The target is a coagulation factor 5/8 type-like protein from Myxococcaceae.

Target sequence: MSLLHDFLLREEGTHRYEDHRAWMNAPQALHLHDDVVQYLNDTLLWIPALNPATRKCPMEPVQGLCHYGPTIINRSGGRIAAQIFQHWADLFACGPEQMVLTGGWCTEPDGRQHYNKLEVQRDPLVSTLRTLATWARQAEAGSHFIYHWGI

Starting binder: MKKRERRLWIPAEDLKDVDTSNPEEIEEFVKELLKRFGFENVEVKYVSYMSTPSGDLDAVKVEVVEED

This is the structural model for those sequences.
């Protein structure tokens, strides 16, 4: 039912691309629902990142998280990413325990149209975003990178 | 063996060479993309269309089921 974006913290110097199936269920991995990622996306586009899914050689700098496939946030994007994740966590922490996020306008296969709605629990979302902010500060320091997968 | 439901958000710019009015072309694009990422046994369940306020295509959401 849910579509998740998966995040893992990796030490710099390790392989930049690896099979996400090996780690996506690891207890140390973090997850954000795609509707949350899309809700934040205008601000996520401010983060410098690397997107190997474009298959350009060398791997090109891009802005934001790949909607599908892998993204790397390293030293170059760590400061901005940390600020964005932290500020969103702080903002959501002001909200009620259960929130409804309104997304974009969607047309279903049967022709029915509606705004996407996502019910989220405040505390897990805030906790995940705060941990991502901490990971992004480690990327800023250059010791680690955030490995993201959007499928 | 676990099956995982996935939903891809595919921005319209990535579909510029695809006839998005034809769901079979979207399905073929998705299957080829996922094969490159190592997902070989996928079934496309349905396709939804996201619109900009002006009514243009913004993105396509594609739900898939993967068999391990």
């Amino acid at each position: 039912m849910s579509l998740l974006h998966d995040f893992l913290l990796r030490e710099e110097g390790t392989h930049r691309y690896e099979d996400h199936r090996a780690w996506m269920n690891a207890p140390q991995a973090l997850h954000l629902h795609d509707d949350v990622v899309q809700y934040l996306n205008d601000t996520l586009l401010w983060i410098p990142a690397l997107n190997p899914a474009t298959r350009k050689c060398p791997m090109e700098p891009v802005q934001g998280l790949c909607h599908y496939g892998p993204t790397i946030i390293n030293r170059s994007g760590g400061r901005i990413a940390a600020q964005i994740f932290q500020h969103w966590a702080d903002l959501f922490a002001c909200g009620p325990e259960q929130m409804v996020l309104t997304g974009g306008w969607c047309t279903e296969p049967d022709g029915r149209q509606h705004y996407n709605k996502l019910e989220v629990q405040r505390d897990p979302l805030v906790s995940t975003l705060r941990t991502l902010a901490t990971w992004a500060r480690q990327a800023e320091a250059g010791s680690h990178f955030i490995y993201h997968w959007g499928i | 063996m676990k099956k995982r439901e996935r939903r891809l958000w595919i921005p319209a710019e990535d579909l510029k060479d695809v006839d998005t009015s034809n769901p079979e072309e979207i399905e073929e694009f998705v299957k080829e993309l996922l094969k490159r990422f190592g997902f070989e046994n996928v079934e496309v369940k349905y396709v939804s269309y996201m619109s900009t306020p002006s009514g243009d295509l913004d993105a396509v959401k594609v739900e898939v089921v993967e068999e391990d």

All structures and outcomes here come from comparing computer predictions of the interface, and none is measured.

## Candidate 1

Problem: Binder Phe37 nestles against target Tyr68, Gly69, Pro70, Trp149 and Ile151, while binder Tyr49 shares a backbone hydrogen bond with target Thr107. What does Phe37Trp + Tyr49His do?

Solution: Predicted binding is greatly reduced, and the starting design remains the parent. The model cannot place this binder reliably. Tryptophan may be too bulky for the site, but either substitution could be responsible.

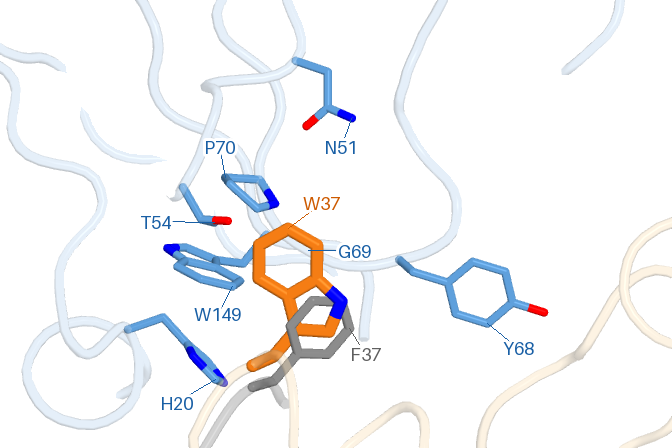
Phe37Trp, with the old side chain gray, the new one orange, and target residues including Tyr68 and Trp149 blue. The close-ups each come from a single predicted structure, whose polar contacts are dashed; the discussion ignores those that don't recur across predictions.

## Candidate 2

Problem: Binder Arg7 lies against target Leu3, and binder Tyr46 against target Pro109. How does Arg7Phe + Tyr46Trp fare?

Solution: It is predicted to bind far worse and is dropped. No dependable arrangement emerges to show which new ring is poorly tolerated.

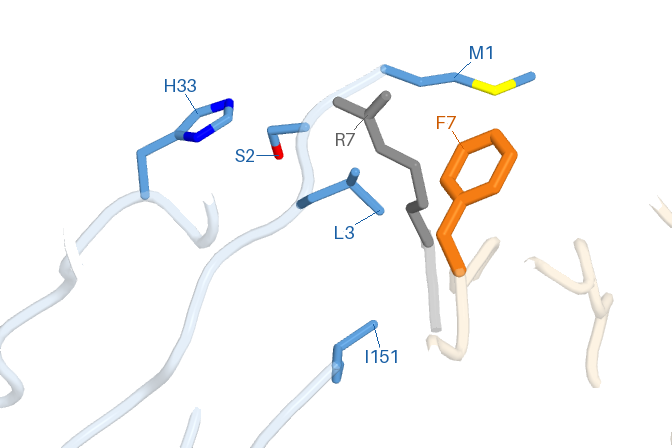
Arg7Phe with target Met1, Leu3 and His33.

## Candidate 3

Problem: Binder Phe39, in a loop, touches target His20 and Arg21. Binder Met50 lies along target Gly104, Trp105 and Cys106. What follows from Phe39Val + Met50Thr?

Solution: A large predicted loss rules it out, and the binder's position becomes uncertain. Both replacements are shorter and branch near the backbone, so they may fail to reach these surfaces.

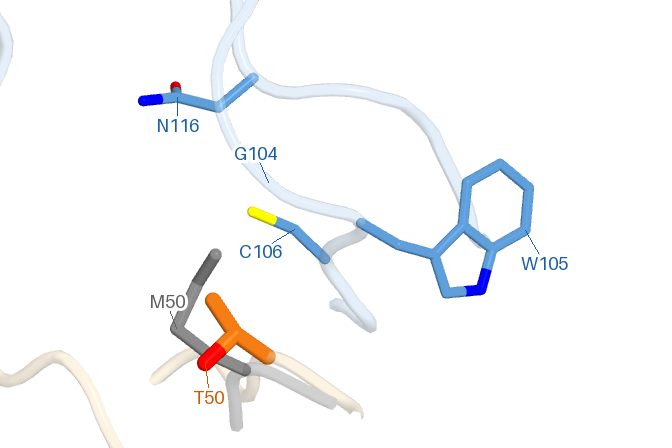
Met50Thr with target Gly104, Trp105, Cys106 and Asn116.

## Candidate 4

Problem: Ala59, in the binder's third strand, has no consistent contact with the target. Does Ala59Arg matter?

Solution: The substitution is predicted to be deleterious, so the parent stays. The model finds no convincing complex. A long, charged side chain may be hard to accommodate here.

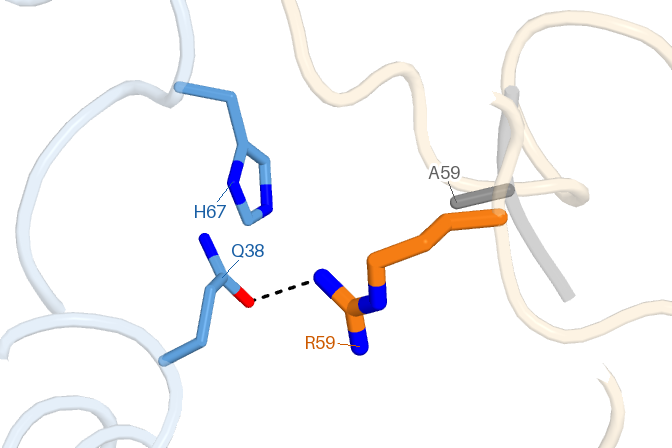
Ala59Arg with target Gln38 and His67.

## Candidate 5

Problem: On the binder's helix, Leu33 and Phe37 both touch target Tyr68, with Phe37 also reaching target Trp149 and Ile151. What is the effect of Leu33Met + Phe37Arg?

Solution: This candidate is far less likely to bind, by the model, and is discarded. Its contacts cannot be assigned. Putting a charge into a largely nonpolar patch is a plausible cause, although the methionine may contribute.

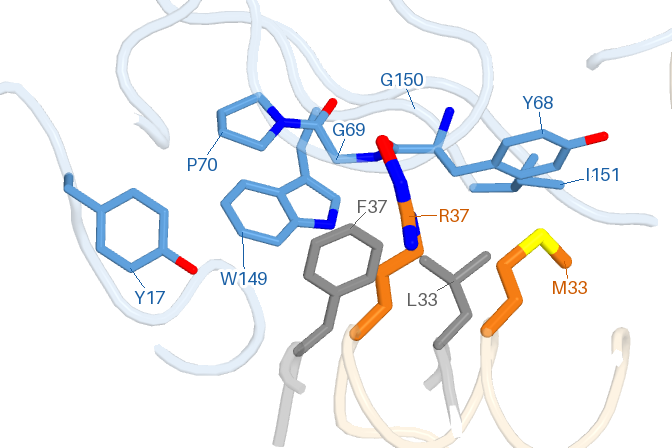
Leu33Met + Phe37Arg with target Tyr68, Trp149 and Ile151.

## Candidate 6

Problem: Binder Pro11 rests against target His67, and binder Arg36 sits near another positive charge, target Arg55. How does Pro11Asn + Arg36Leu compare?

Solution: Predicted binding falls sharply, and the parent is retained. No clear binding geometry remains. Losing proline's rigid ring may outweigh any relief of charge repulsion, but the effects are not separated.

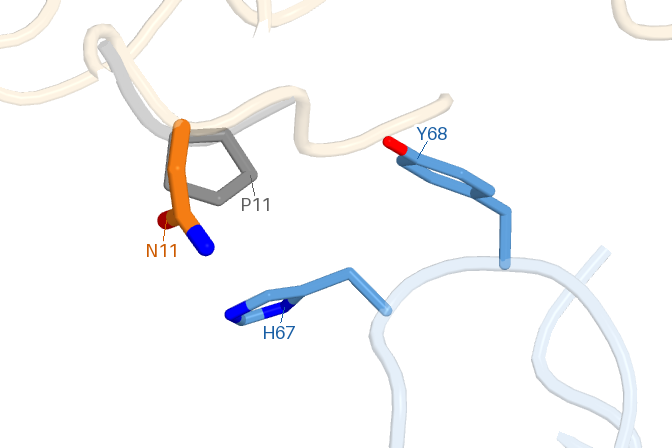
Pro11Asn with target His67 and Tyr68.

## Candidate 7

Problem: Tyr49, in the binder's second strand, bonds backbone to backbone with target Thr107. What happens with Tyr49Trp?

Solution: It is predicted to bind better and becomes the parent. The hydrogen bond persists, and tryptophan now lies across target Thr107, Glu108 and Pro109. Its broad indole ring probably reinforces the strand pairing by covering surface that smaller rings miss.

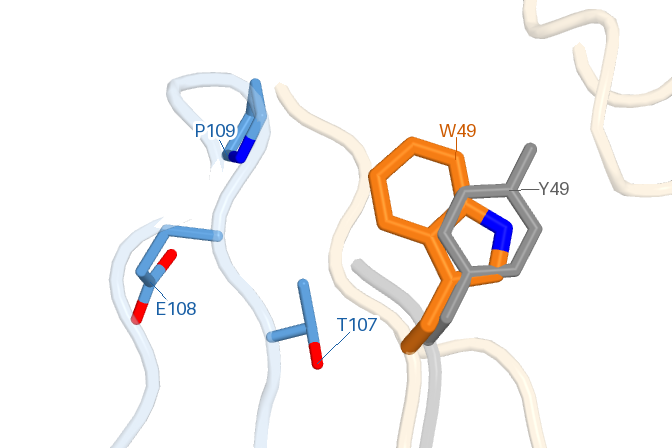
Tyr49Trp with target Thr107, Glu108 and Pro109.

## Candidate 8

Problem: Binder Leu33 and Phe37 share the surface around target Tyr68. What comes of exchanging them through Leu33Phe + Phe37Leu?

Solution: The exchange is predicted to be strongly deleterious and is not kept. The binder has no well-defined placement. Since composition is unchanged, the location of each hydrophobic shape seems to matter.

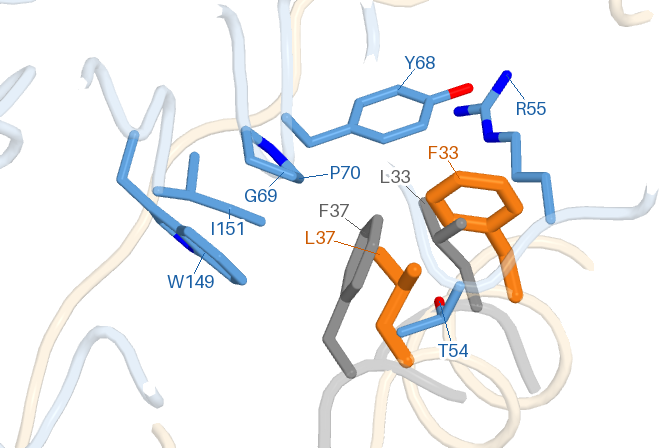
Leu33Phe + Phe37Leu with target Tyr68, Pro70 and Trp149.

## Candidate 9

Problem: Glu66, in the binder's third strand, forms a salt bridge with target Arg21. What does Glu66Ile do?

Solution: Predicted binding is essentially unchanged, and the parent stays. Isoleucine gives up the bridge and only grazes target Ile151. Elsewhere, binder Arg6 gains a salt bridge to target Asp6, and binder Met50 reaches target Asn116. Target Tyr68 gains packing from binder Asp14 but loses it from binder Phe37. These shifts may offset the lost bridge, or it may contribute little.

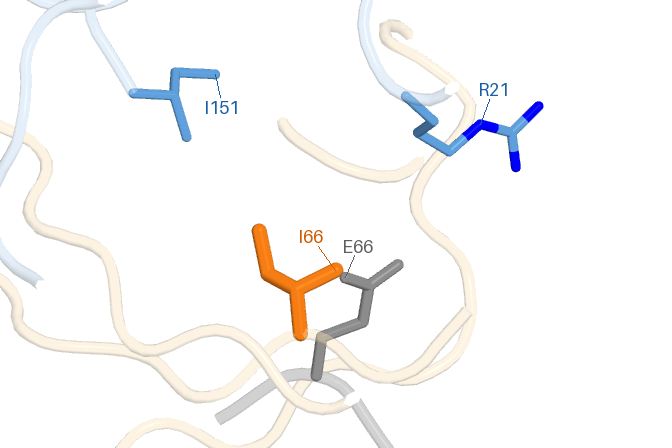
Glu66Ile with target Arg21 and Ile151.

## Candidate 10

Problem: Binder Phe39 leans on target Arg21, and binder Ser51 shares a backbone hydrogen bond with target Trp105. How does Phe39Ile + Ser51Thr fare?

Solution: It is predicted to bind worse and is set aside. Threonine keeps the bond, but isoleucine leaves Arg21 and merely brushes target Ile151. Binder Leu8 gains contact with Ile151, while binder Arg4, Ile10 and Leu34 lose target contacts. The loop may need its aromatic ring, though neither substitution is tested alone.

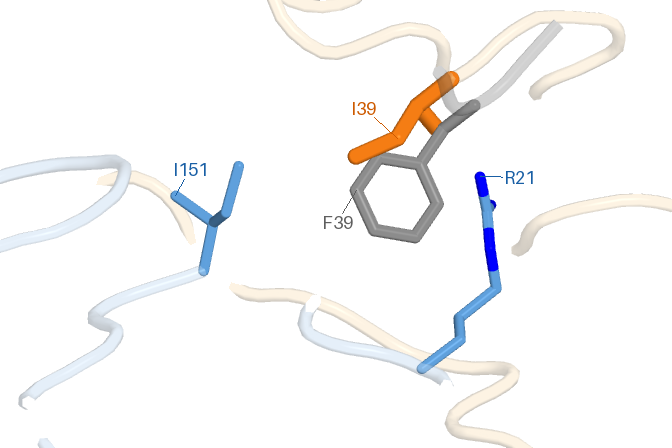
Phe39Ile with target Arg21 and Ile151.

## Candidate 11

Problem: Binder Arg36, originally near target Arg55, has no persistent contact in this parent. Binder Val47 just reaches target Pro109. What follows from Arg36Glu + Val47Ile?

Solution: A predicted gain makes this the new parent. Glu36 makes marginal contact with target Arg55, Ile47 still only skims target Pro109, and binder Glu63 meets target Met1. An acid may suit the nearby positive charge, but neither substitution can claim the gain alone.

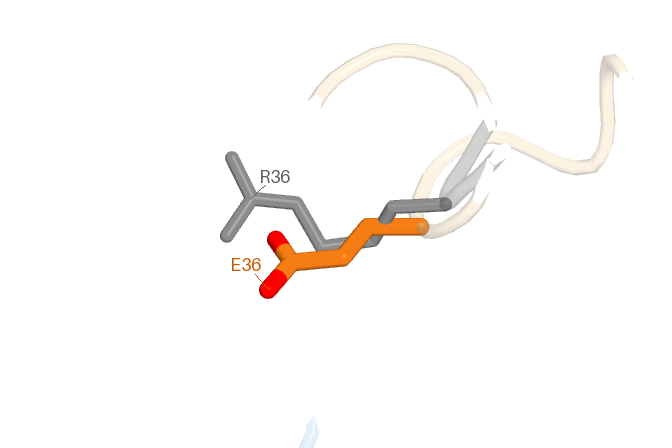
Arg36Glu, with no target residue close enough to be drawn.

## Candidate 12

Problem: Binder Pro11 now touches target His67 and Tyr68, while binder Phe37 meets target Tyr68, Gly69, Trp149 and Ile151. What is the effect of Pro11Tyr + Phe37Asn?

Solution: Predicted binding is much reduced, so neither is kept. The model settles on no reliable complex. Small, polar asparagine probably cannot replace the phenyl ring's packing, and tyrosine may disturb the fit at position 11.

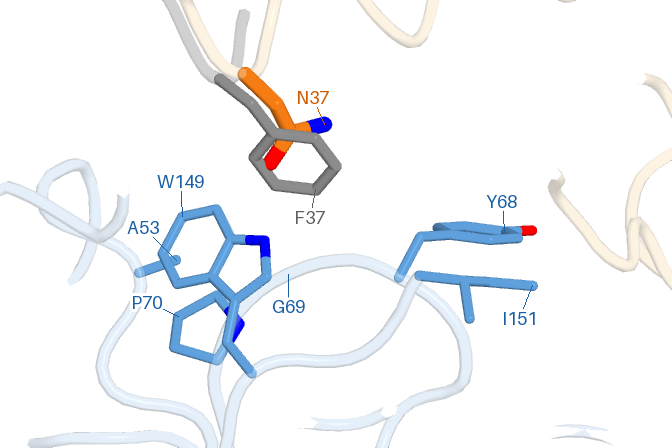
Phe37Asn with target Tyr68, Trp149 and Ile151.

## Candidate 13

Problem: Binder Leu8 lightly contacts target Leu3 and Ile151, and binder Leu33 sits against target Tyr68. How does Leu8Met + Leu33Phe compare?

Solution: It is far less likely to bind, by the model, and the parent stands. Its placement is unresolved. Both candidates containing Leu33Phe suffer large predicted losses, suggesting crowding there, although each carries a second substitution.

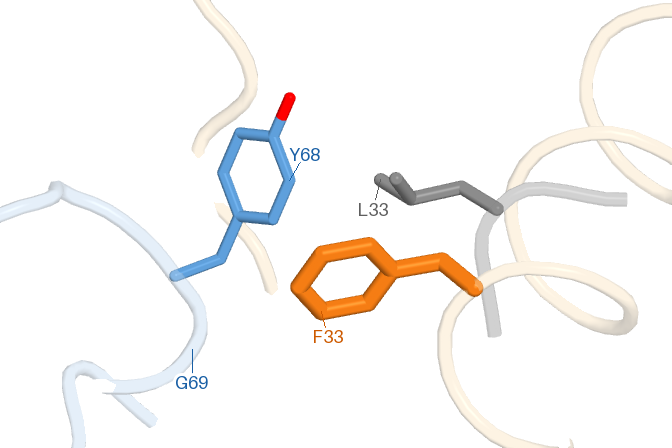
Leu33Phe with target Tyr68 and Gly69.

## Candidate 14

Problem: Binder Ala59 still makes no lasting target contact. What does Ala59Arg do in the current parent?

Solution: The predicted loss is large, and alanine stays. Arginine makes only glancing contact with target Gln38 and His67. That does little to explain the loss, but the results in two parents suggest that its bulk or charge is unwelcome.

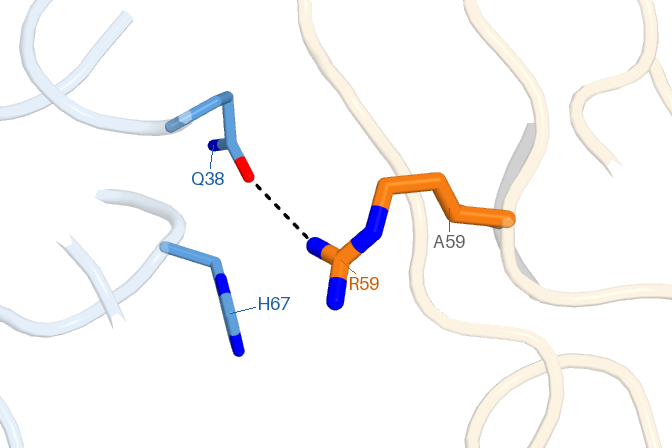
Ala59Arg with target Gln38 and His67.

## Candidate 15

Problem: Pro23, in the binder's helix, has no regular target partner, while binder Glu66 pairs with target Arg21. What happens with Pro23Leu + Glu66Ile?

Solution: Predicted binding is improved, and both are carried forward. Leu23 finds no partner either, and Ile66 trades the salt bridge for a faint touch on target Ile151. Binder Met50 gains target Asn116, while binder Glu63 loses target Met1. Because Glu66Ile alone is predicted to be neutral in an earlier parent, Leu23 may help through the helix, though the changed background leaves this uncertain.

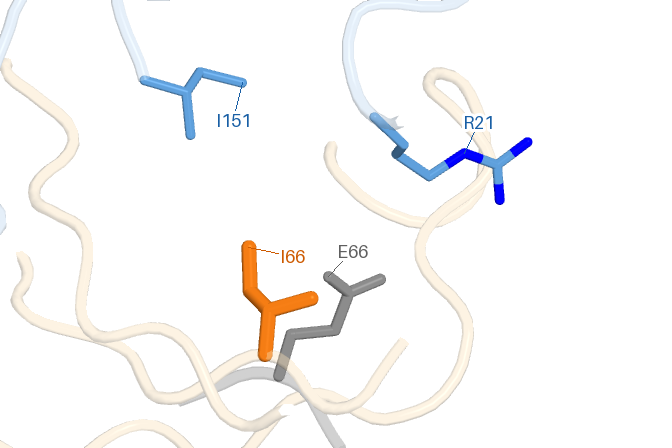
Glu66Ile with target Arg21 and Ile151.

## Candidate 16

Problem: Binder Tyr46 hydrogen-bonds to target Glu108 and lies against both it and Pro109. Val30, in the binder's helix, has no stable target contact. How does Val30Ala + Tyr46His fare?

Solution: The pair is predicted to be beneficial and joins the parent. His46 keeps the hydrogen bond and the Pro109 contact but no longer packs against Glu108. Ala30 gains no target contact, and binder Ile10 loses target Tyr68. These contacts do not explain the gain.

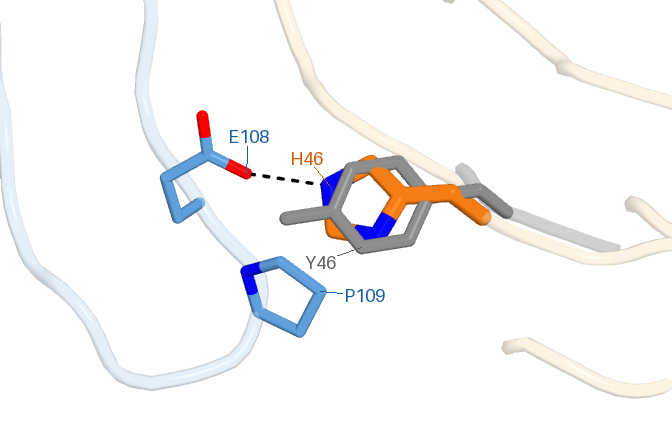
Tyr46His with target Glu108 and Pro109.

## Candidate 17

Problem: Glu5, in the binder's first strand, touches target Met1. What does Glu5Met change?

Solution: It is predicted to be neutral and is not adopted. Methionine contacts target Leu3 instead, as does binder Glu63, and binder Arg4 gains a hydrogen bond to target Asn25. This region seems to allow alternative contacts of similar value.

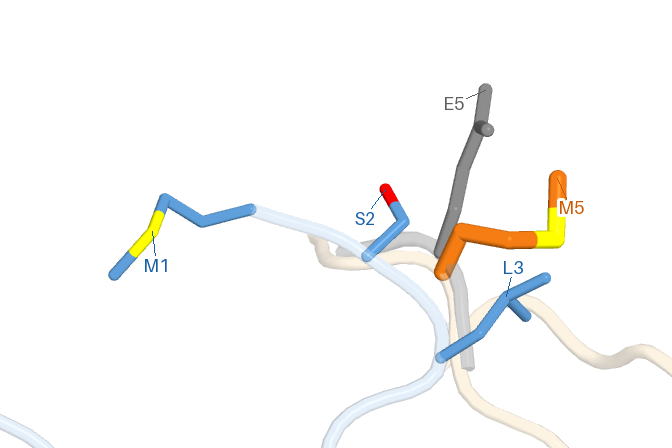
Glu5Met with target Met1, Ser2 and Leu3.

## Candidate 18

Problem: Binder Asp14 hydrogen-bonds to target Tyr68, and binder Lys61 to target Asn116. What follows from Asp14Ala + Lys61Phe?

Solution: The candidate is predicted to bind far worse and is rejected. Both bonds disappear: Ala14 scarcely reaches Tyr68, and Phe61 rests on target Cys106. Binder Trp9, Met50 and Asp68 gain contacts with target Asn41, Gln38 and Arg21, respectively. The added packing apparently cannot replace one or both hydrogen bonds.

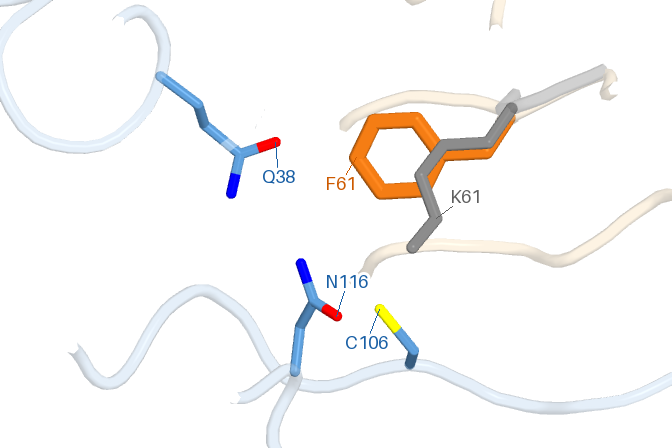
Lys61Phe with target Gln38, Cys106 and Asn116.

## The resulting design

Candidate 16 is the best overall and is predicted to bind far better than the start, with an interface the model is confident in. It carries Pro23Leu + Val30Ala + Arg36Glu + Tyr46His + Val47Ile + Tyr49Trp + Glu66Ile.

Final binder: MKKRERRLWIPAEDLKDVDTSNLEEIEEFAKELLKEFGFENVEVKHISWMSTPSGDLDAVKVEVVIED

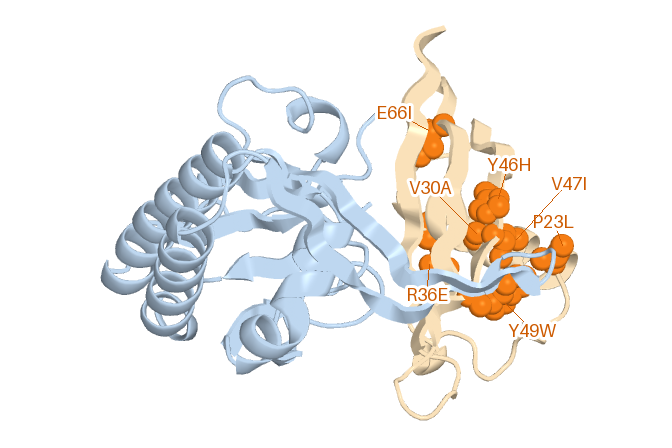
The final complex, with the target pale blue, the binder pale orange and side chains that differ from the start as orange spheres.

## What this target wants

The predictions favor a closely fitted hydrophobic group on the binder: Phe37, supported by Leu8, Leu33 and Leu34, covering target Tyr68, Gly69, Trp149 and Ile151. Nearby, the rings of binder Trp9 and Pro11 meet target His67, and binder Phe39 meets target Arg21.

They also favor backbone pairing of binder positions 49 and 51 with target Thr107 and Trp105. Tryptophan at 49 is the only substitution with a predicted gain in isolation. It is accompanied by a long, nonpolar Met50 and a ring at 46 that can hydrogen-bond to target Glu108.

Polar contacts complete the modelled interface. Binder Asp14 and Lys61 hydrogen-bond to target Tyr68 and Asn116, binder Arg6 pairs with target Asp6, and binder Arg7 with target Asp34 and Asp35. An acid at binder position 36 is compatible with the site, while those at 5 and 66 appear dispensable.

The predictions argue most directly against arginine at binder position 59. On the less certain evidence of paired substitutions, they also discourage replacing Phe37 or Pro11, putting phenylalanine at 33, shortening Phe39 or Met50, and trading the polar side chains at 7, 14 and 61 for nonpolar ones.